The target is S-methyl-5'-thioadenosine phosphorylase.

Target sequence: MKYNVKIGIIGGSGLDDPDFFKDATEERVKTPYGDPSDSLLSGKLNGINCVLLARHGRKHSISPTNINYRANIWALKHLGCTHIIASTATGSLKEEIKPGDLVILDSFIDLTKKRELTMFDKDDKVIHLPIEPPFCSATRNIIIETAQSLGIPVHKTGTAVVIEGPRFSTKAESNVYRSWNADLVNMTLAPEVVLAKEAGLLYASVAMATDYDCWREATEKVNVAKRYQSFSRKC

Starting binder sequence: DEEEKLIALFRAFRRRVRDSSDKDRDGGDRDRSRRIYERAIKYFIYVILARFSDAEIDPDDDDMRELTRRFDAFFDDD

Co-folded model of the target and the binder:
């Protein structure tokens, strides 16, 4: 046994509920890259040492582009995490991946343009990380088996396209991603998974399809108010 | 018990997102769907953690050790 297991959980703010995560210690971590998205919560969940981080901040106030991914990953590593389980809401690019389905990602296509892509960003210390495979197979298998044993619909593999955001895709863009045989559209998987690997963290992502992005035909006319309301998906 | 809550939350979330053609996808309904999603994921992670305890989740992984060593060396080179 080479490590004491400590699991970083990156996702929604609901995990900071004091009734759920009892006796958690709030930690403000300073990093070489500035501040993480929020304070981190350390403690035990179901007998496992965990550190929780709300990727968008507790109030969901940070856009996908403006998340300080390097600070987030550094902080989790600094607090002794060995693994990361991340969660994300996504748009489905395939009819068979229905809203409410889980997809346990095994690959990604990064189309982002404005993010800090590496922890190793000093002029004389360039590191060319072999990223393939980007996700931890053992962690993915635990998640897959858990979903299957509970009868929760789960897709065992999937490729996410990561777009810059914060806007959603156009129909043309969504159909391009479909032509690449991609399964999901996401805004936050990259560079997070890459930075986690650079830090030696075993990363897996629980993606949930929440909508079909915009490649499917609309079934009703929408007025302006409905249009702004009907394209809601959280990253 | 916790698994029963999880199944119920996923069922509720799926109903809201699949059969929402007549429903407001913004404002109040969006906030409720988001809250149900967050609770469902919260309990799913909680159940996953129990399975981590039962599984051998830290296999001997030379690649992880090497990546950690490189990361530590980079930040120890002040």
């Amino acid at each position: 046994m080479k490590y004491n297991v400590k699991i970083g959980i990156i996702g929604g703010s609901g995990l900071d509920d004091p009734d759920f995560f009892k006796d958690a210690t709030e930690e403000r971590v300073k990093t070489p890259y500035g501040d993480p998205s929020d304070s981190l919560l350390s403690g035990k969940l179901n007998g496992i040492n965990c550190v929780l981080l709300a990727r968008h901040g507790r109030k969901h106030s940070i856009s996908p582009t403006n998340i300080n991914y390097r600070a987030n990953i550094w902080a989790l590593k600094h607090l002794g995490c060995t693994h990361i389980i991340a969660s994300t809401a996504t748009g489905s690019l395939k009819e068979e991946i229905k809203p409410g389905d889980l997809v346990i990602l095994d690959s990604f296509i990064d189309l982002t343009k404005k993010r800090e892509l590496t922890m190793f960003d000093k002029d004389d210390k360039v590191i060319h990380l072999p990223i393939e495979p980007p996700f931890c197979s053992a962690t993915r298998n635990i998640i897959i088996e858990t979903a299957q044993s509970l009868g929760i619909p789960v897709h065992k593999t999937g490729t996410a396209v990561v777009i810059e955001g914060p806007r959603f895709s156009t129909k043309a863009e969504s159909n391009v991603y479909r032509s690449w045989n991609a399964d999901l559209v996401n805004m936050t998987l990259a560079p997070e998974v890459v930075l986690a690997k650079e830090a030696g963290l075993l990363y897996a992502s629980v993606a949930m399809a929440t909508d079909y992005d915009c490649w499917r035909e609309a079934t009703e006319k929408v007025n302006v108010a409905k249009r702004y309301q009907s394209f809601s998906r959280k990253c | 018990d916790e698994e029963e809550k999880l199944i119920a939350l996923f069922r509720a979330f799926r109903r809201r997102v699949r059969d929402s053609s007549d429903k407001d996808r913004d404002g109040g309904d969006r906030d409720r769907s988001r809250r149900i999603y967050e609770r469902a994921i919260k309990y799913f992670i909680y159940v996953i953690l129990a399975r981590f305890s039962d599984a051998e989740i830290d296999p001997d992984d030379d690649d992880m050790r090497e990546l950690t060593r490189r990361f530590d060396a980079f930040f120890d080179d002040d």

All structures and binding outcomes here come from computational prediction, not from measurement.

## Trial 1: position 21

The first mutation puts leucine in place of the binder's Ser21, a loop residue with no steady target contact. Judged against the current lead, for now the starting design, it confers no predicted change in binding. Leu21 reaches the target's Pro99 and Asp211, while a few contacts elsewhere fall away. A hydrophobic side chain on a loop may gain little from touching such a partly polar surface. Ser21 stays.

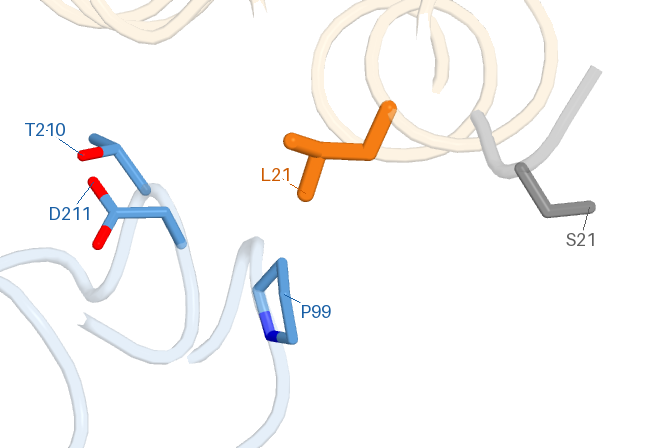
Leucine in place of Ser21 near target Pro99, Thr210 and Asp211, with the old binder laid onto the new pose and, as in all close-ups, the old side chain gray, the new one orange and target residues blue. The close-ups each come from a single predicted structure, whose polar contacts are dashed; the text goes by what most predictions agree on, which may be fewer bonds.

## Trial 2: positions 23 and 68

Glycine goes in place of Lys23, a loop residue without a steady partner, and serine in place of Thr68, which packs against and hydrogen-bonds to the target's Lys77 from the third helix. In the model, the pair appears to leave binding unaffected. The pose shifts, and Ser68 loses the packing but keeps the hydrogen bond, so the hydroxyl may be enough here. Neither mutation is kept.

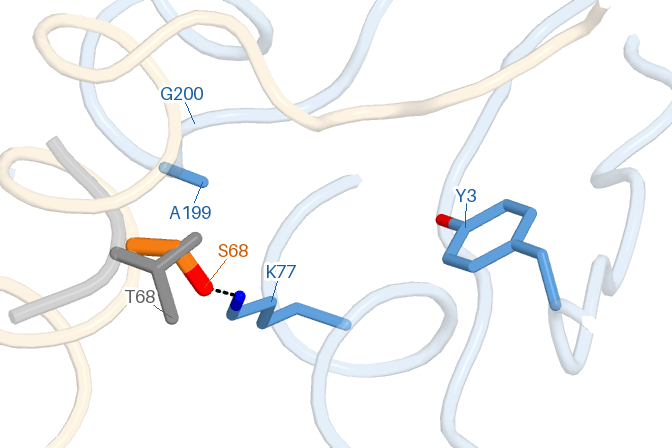
Serine in place of Thr68, shown with target Lys77, Ala199 and Gly200.

## Trial 3: positions 48 and 49

In the binder's second helix, glutamate goes in place of Ile48 and tyrosine in place of Leu49. The isoleucine rests on the target's Ile143 and Thr146, and the leucine on its Ile7, Leu45 and Cys50. This variant is predicted to bind far less strongly than the current lead, and no reliable pose emerges. Burying a charge and a bulky polar ring in a largely hydrophobic site is probably costly, though the two effects cannot be separated. Both are dropped.

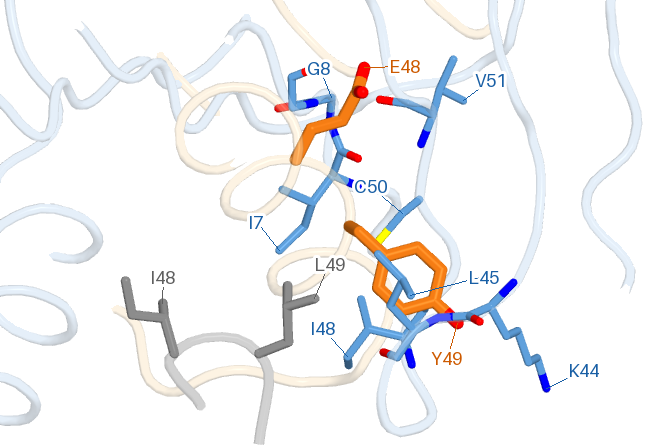
Glutamate in place of Ile48 and tyrosine in place of Leu49, with the variant laid onto the earlier pose near target Ile7, Ile9, Leu45, Ile48 and Cys50.

## Trial 4: position 10

Leucine goes in place of Phe10, whose ring reaches from the first helix to the target's Leu102, Ile152 and Met208. The predicted effect on binding: probably a wash. Leu10 holds only Ile152, and the binder's Arg18 loses its polar bonds, but the binder's Ile41 now packs against Met208, which may partly compensate. Phe10 remains.

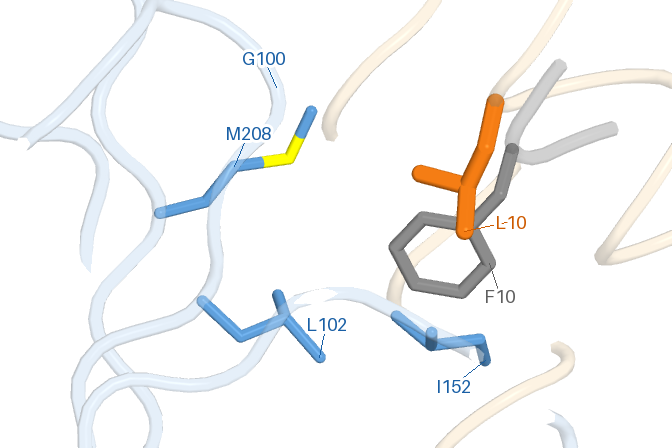
Leucine in place of Phe10, beside target Leu102, Ile152 and Met208.

## Trial 5: positions 18 and 49

This trial puts leucine in place of Arg18 and arginine in place of Leu49. Arg18, in the first helix, lies against the target's Lys98, hydrogen-bonds to its Pro99 backbone and forms a salt bridge with its Asp101. Leu49 occupies the target's hydrophobic patch at Ile7, Leu45 and Cys50.

Next to the current lead, the variant is predicted to bind far worse, and it cannot be placed on the target with confidence. Trial 4 lost the Arg18 bonds without evident cost, so a buried charge at position 49 is the likelier, though unproven, cause. The lead is unchanged.

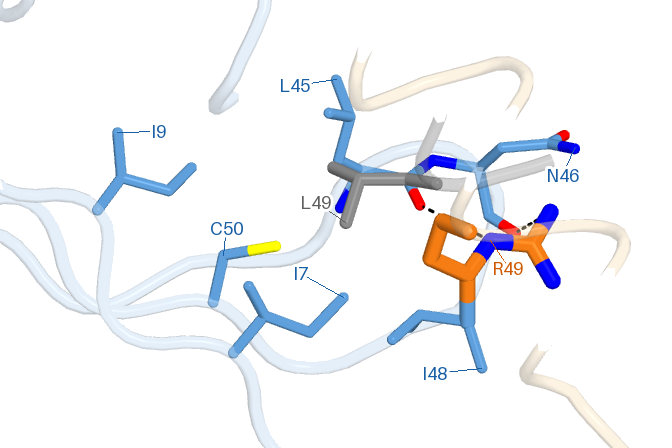
Arginine in place of Leu49, among target Ile7, Ile9, Leu45, Ile48 and Cys50.

## Trial 6: positions 25 and 42

Glutamine goes in place of Arg25, a loop residue grazing the target's Ser232, and tryptophan in place of Lys42, which lies on the target's Leu15 and Phe20 and pairs with its Asp17. Carrying both, the binder is expected to bind about as well as the current lead.

Gln25 has no steady partner. Trp42 spreads across the target's Ile9, Gly14, Leu15, Phe20 and Leu52 and hydrogen-bonds to the Gly14 backbone, while the binder's Arg39 takes over the salt bridge. The binder's Tyr37 loses a hydrogen bond, so gains and losses may cancel. Neither mutation is retained.

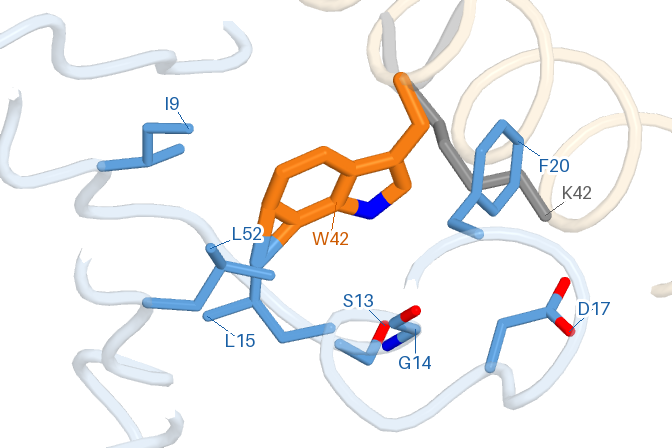
Tryptophan in place of Lys42, with target Ile9, Gly14, Leu15, Asp17, Phe20 and Leu52.

## Trial 7: position 62

Leucine goes in place of Asp62, a third-helix residue with no lasting target contact. Judged against the current lead, this confers essentially no change in computed binding. Leu62 finds no partner either, which probably explains why swapping charge for a hydrophobic group matters so little. It is not adopted.

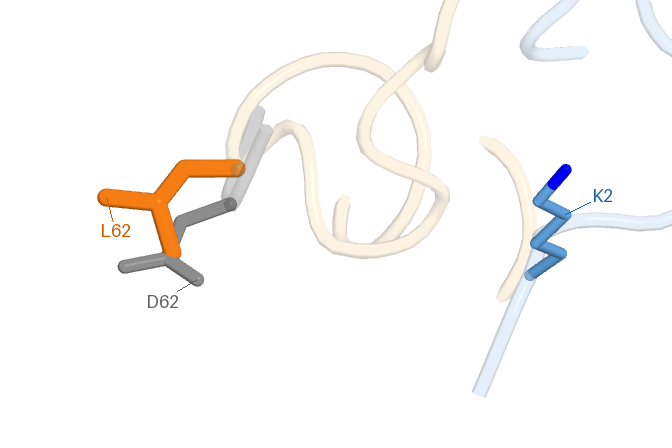
Leucine in place of Asp62, shown with target Lys2.

## Trial 8: positions 45 and 47

The second helix receives valine in place of Ile45, which touches the target's Ile9, and isoleucine in place of Val47, which touches its Thr146. As modeled, these mutations seem to leave binding unaffected. Val45 still reaches Ile9, and Ile47 moves onto the target's Leu150. Both positions remain branched and hydrophobic, which likely preserves the fit. The original residues stay.

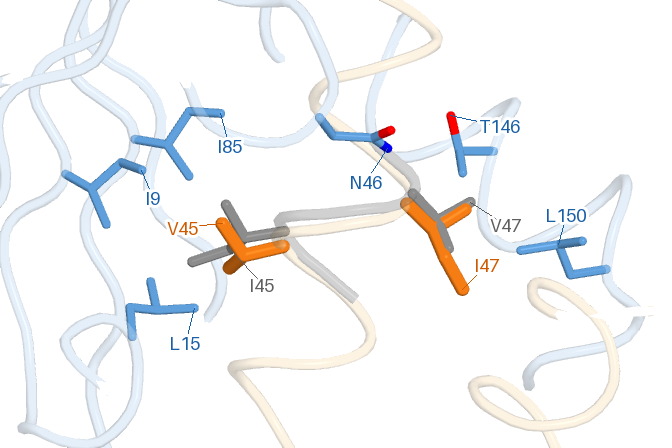
Valine in place of Ile45 and isoleucine in place of Val47, with target Ile9, Thr146 and Leu150.

## Trial 9: position 75

Glutamine goes in place of Phe75, which sits late in the third helix against the target's Pro32, Tyr33 and Trp74. The variant is predicted to bind about as strongly as the current lead. Gln75 hydrogen-bonds to Tyr33 and Trp74. Because these aromatic residues also carry polar groups, hydrogen bonding can plausibly stand in for ring packing. Phe75 is retained.

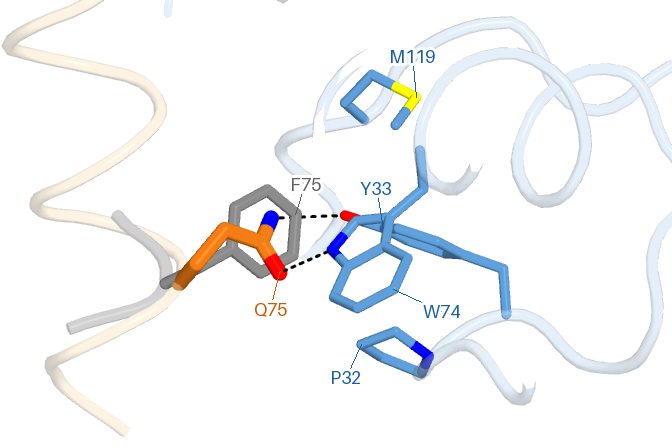
Glutamine in place of Phe75, next to target Pro32, Tyr33 and Trp74.

## Trial 10: positions 41 and 49

Valine goes in place of Ile41, which only brushes the target's Ser87, Val206 and Met208, and asparagine in place of Leu49, the partner of its Ile7, Leu45 and Cys50. The computed effect on binding: probable impairment.

Val41 settles against Ser87. Asn49 hydrogen-bonds to the target's Leu45 backbone and touches its Ile48, but gives up the leucine's packing. Three different replacements of Leu49 have now accompanied weaker predicted binding. Each came with a second mutation, but together they suggest a need for an aliphatic side chain. The pair is discarded.

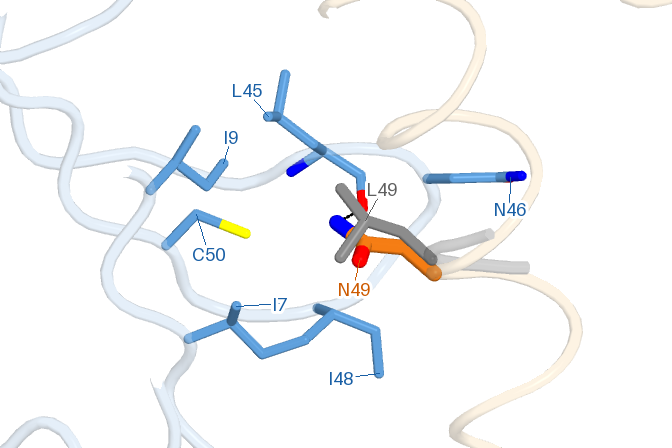
Asparagine in place of Leu49, among target Ile7, Leu45, Ile48 and Cys50.

## Trial 11: position 38

Lysine goes in place of Glu38, a second-helix residue in faint contact with the target's Ser13. Next to the current lead, this variant is predicted to bind worse. Lys38 merely skims the target's Ser13 and Gly14, and the binder's Arg18 loses its salt bridge. These contacts do not explain the result well; reversing the charge may disturb the electrostatics of an arginine-rich binder. Glu38 stays.

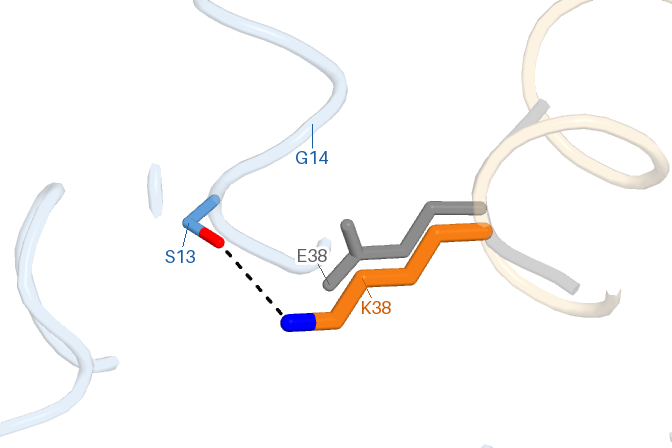
Lysine in place of Glu38, near target Ser13 and Gly14.

## Trial 12: positions 38 and 47

Lysine in place of Glu38, beside the target's Ser13, now comes with threonine in place of Val47, which rests on its Thr146. With these mutations, the design is expected to be a weaker binder than the current lead. Lys38 makes no steady contact, while Thr47, shaped much like valine, stays on Thr146. The lysine alone lowered predicted binding and could account for this result. Neither is kept.

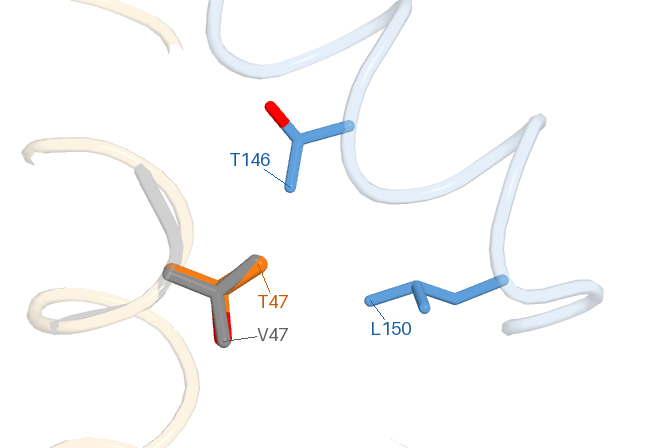
Threonine in place of Val47, facing target Thr146 and Leu150.

## Trial 13: positions 50 and 62

Lysine goes in place of Ala50, which just reaches the target's Asn46 from the second helix, and alanine in place of Asp62, which has no steady partner. Judged against the current lead, the pair confers improved predicted binding.

Lys50 packs against Asn46, the binder's Leu49 gains the target's Ile9, and Ala62 stays out of contact. A long side chain with a charged tip may suit the polar loop around Asn46, while alanine may steady the third helix. Neither mutation is tested alone, so the credit cannot be divided. Both enter the new lead.

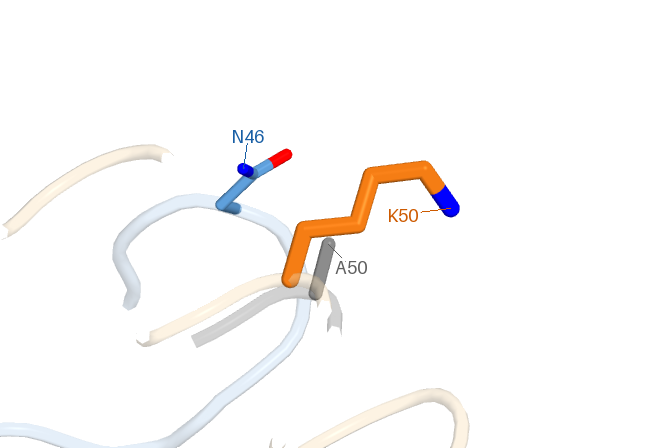
Lysine in place of Ala50, beside target Asn46.

## Trial 14: positions 37 and 46

The second helix takes isoleucine in place of Tyr37 and asparagine in place of Tyr46. Tyr37 hydrogen-bonds to the target's Ala89 backbone and packs against its Ala89, Met208 and Thr210. Tyr46 lies on the target's Phe20 and Asn46, with a backbone hydrogen bond to the latter.

In the model, this combination appears to impair binding. Ile37 keeps Met208 and Thr210 but loses Ala89. The binder's new asparagine hydrogen-bonds to the target's Asn46 but leaves Phe20. Lost aromatic packing and the missing Tyr37 hydroxyl could each contribute. Both tyrosines stay.

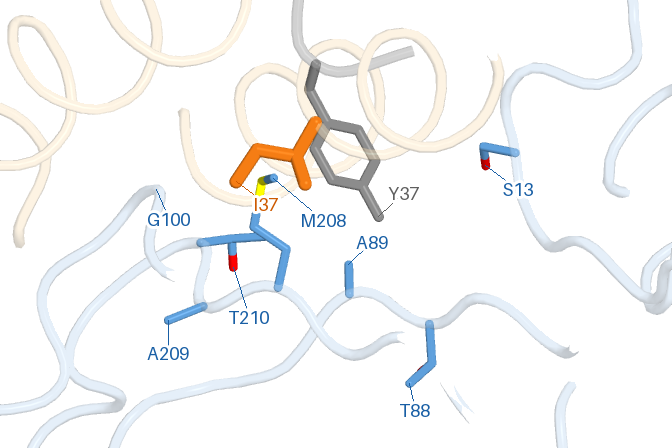
Isoleucine in place of Tyr37, near target Ala89, Met208 and Thr210.

## Trial 15: position 71

Serine goes in place of Phe71, which reaches from the third helix in among the target's Trp74, Lys77, Met119, Phe120 and Ala199. This variant is predicted to bind less strongly than the current lead. Ser71 scarcely meets Lys77 and Ala199, the pose shifts, and contacts loosen as far away as the first helix. The ring probably acts as an anchor, filling a pocket that serine leaves empty. Phe71 remains.

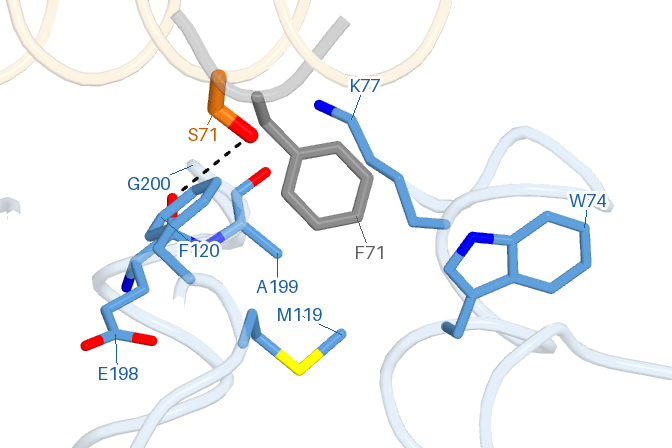
Serine in place of Phe71, with target Trp74, Lys77, Met119, Phe120 and Ala199.

## Trial 16: position 6

Valine goes in place of Leu6, which touches the target's Ile152 from early in the first helix. The modeled effect on binding: probable improvement. Val6 packs against the target's Leu150 instead, and the binder's Asp58 regains the target's Tyr3, while some second-helix packing is lost. The shorter side chain may seat the first helix more comfortably, but the contacts give no clear explanation. Val6 joins the lead.

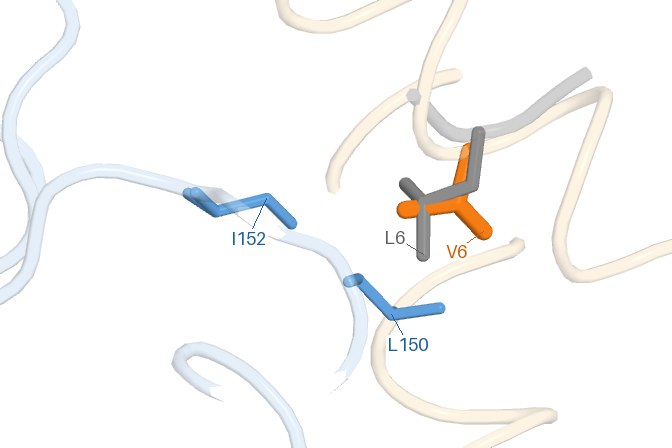
Valine in place of Leu6, beside target Leu150 and Ile152.

## Trial 17: position 55

Arginine goes in place of Ala55, which lightly touches the target's Ile142 at the end of the second helix. Next to the current lead, the variant is predicted to bind about equally well. Arg55 packs against Ile142 and forms a salt bridge with the target's Glu145. Such a bridge probably gains little if it is exposed to competing water. Ala55 stays.

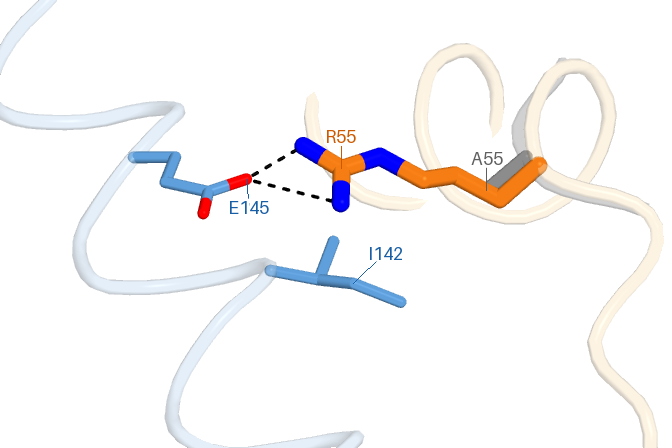
Arginine in place of Ala55, next to target Ile142 and Glu145.

## The final design

The best design is the lead from trial 16, with valine in place of Leu6, lysine in place of Ala50 and alanine in place of Asp62. It has a confidently modeled interface and is predicted to bind far better than the starting design.

Final binder sequence: DEEEKVIALFRAFRRRVRDSSDKDRDGGDRDRSRRIYERAIKYFIYVILKRFSDAEIDPDDADMRELTRRFDAFFDDD

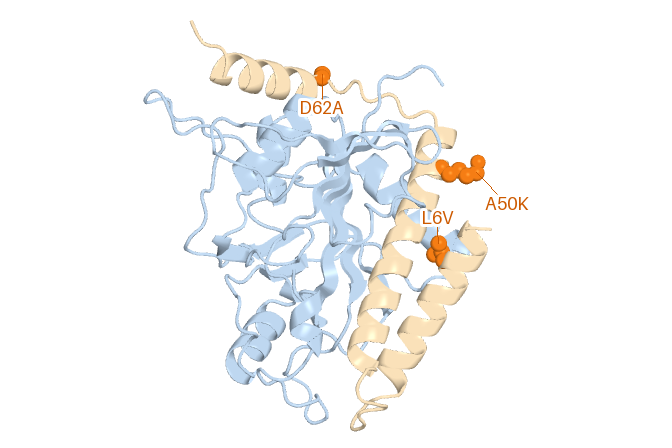
The whole final complex, with the target pale blue, the binder pale orange and the side chains that differ from the start as orange spheres.

## What this target wants from a binder

The predictions favor a hydrophobic face on the binder's second helix. Ile45 and Leu49 cover the target strands bearing Ile7, Ile9, Leu45 and Cys50, while Phe44, Ile48 and Phe52 meet the target helix bearing Ile142, Ile143 and Thr146. Phe44 and Phe52 are never mutated, so their importance is inferred from contacts alone. The models also favor the binder's Tyr37 and Tyr46, tested only together, and a large hydrophobic residue such as Phe71 in the pocket by the target's Trp74 and Phe120.

At the binder's margins, the predictions prefer valine at position 6 and lysine at 50 combined with alanine at 62. Positions 10, 42, 55, 68 and 75 accept the alternatives tried, although new contacts alone do not ensure a predicted gain. The changes to avoid, by these predictions, are charged or polar residues at binder positions 48 and 49, a small polar residue at 71, removal of both tyrosines at 37 and 46, and lysine in place of Glu38.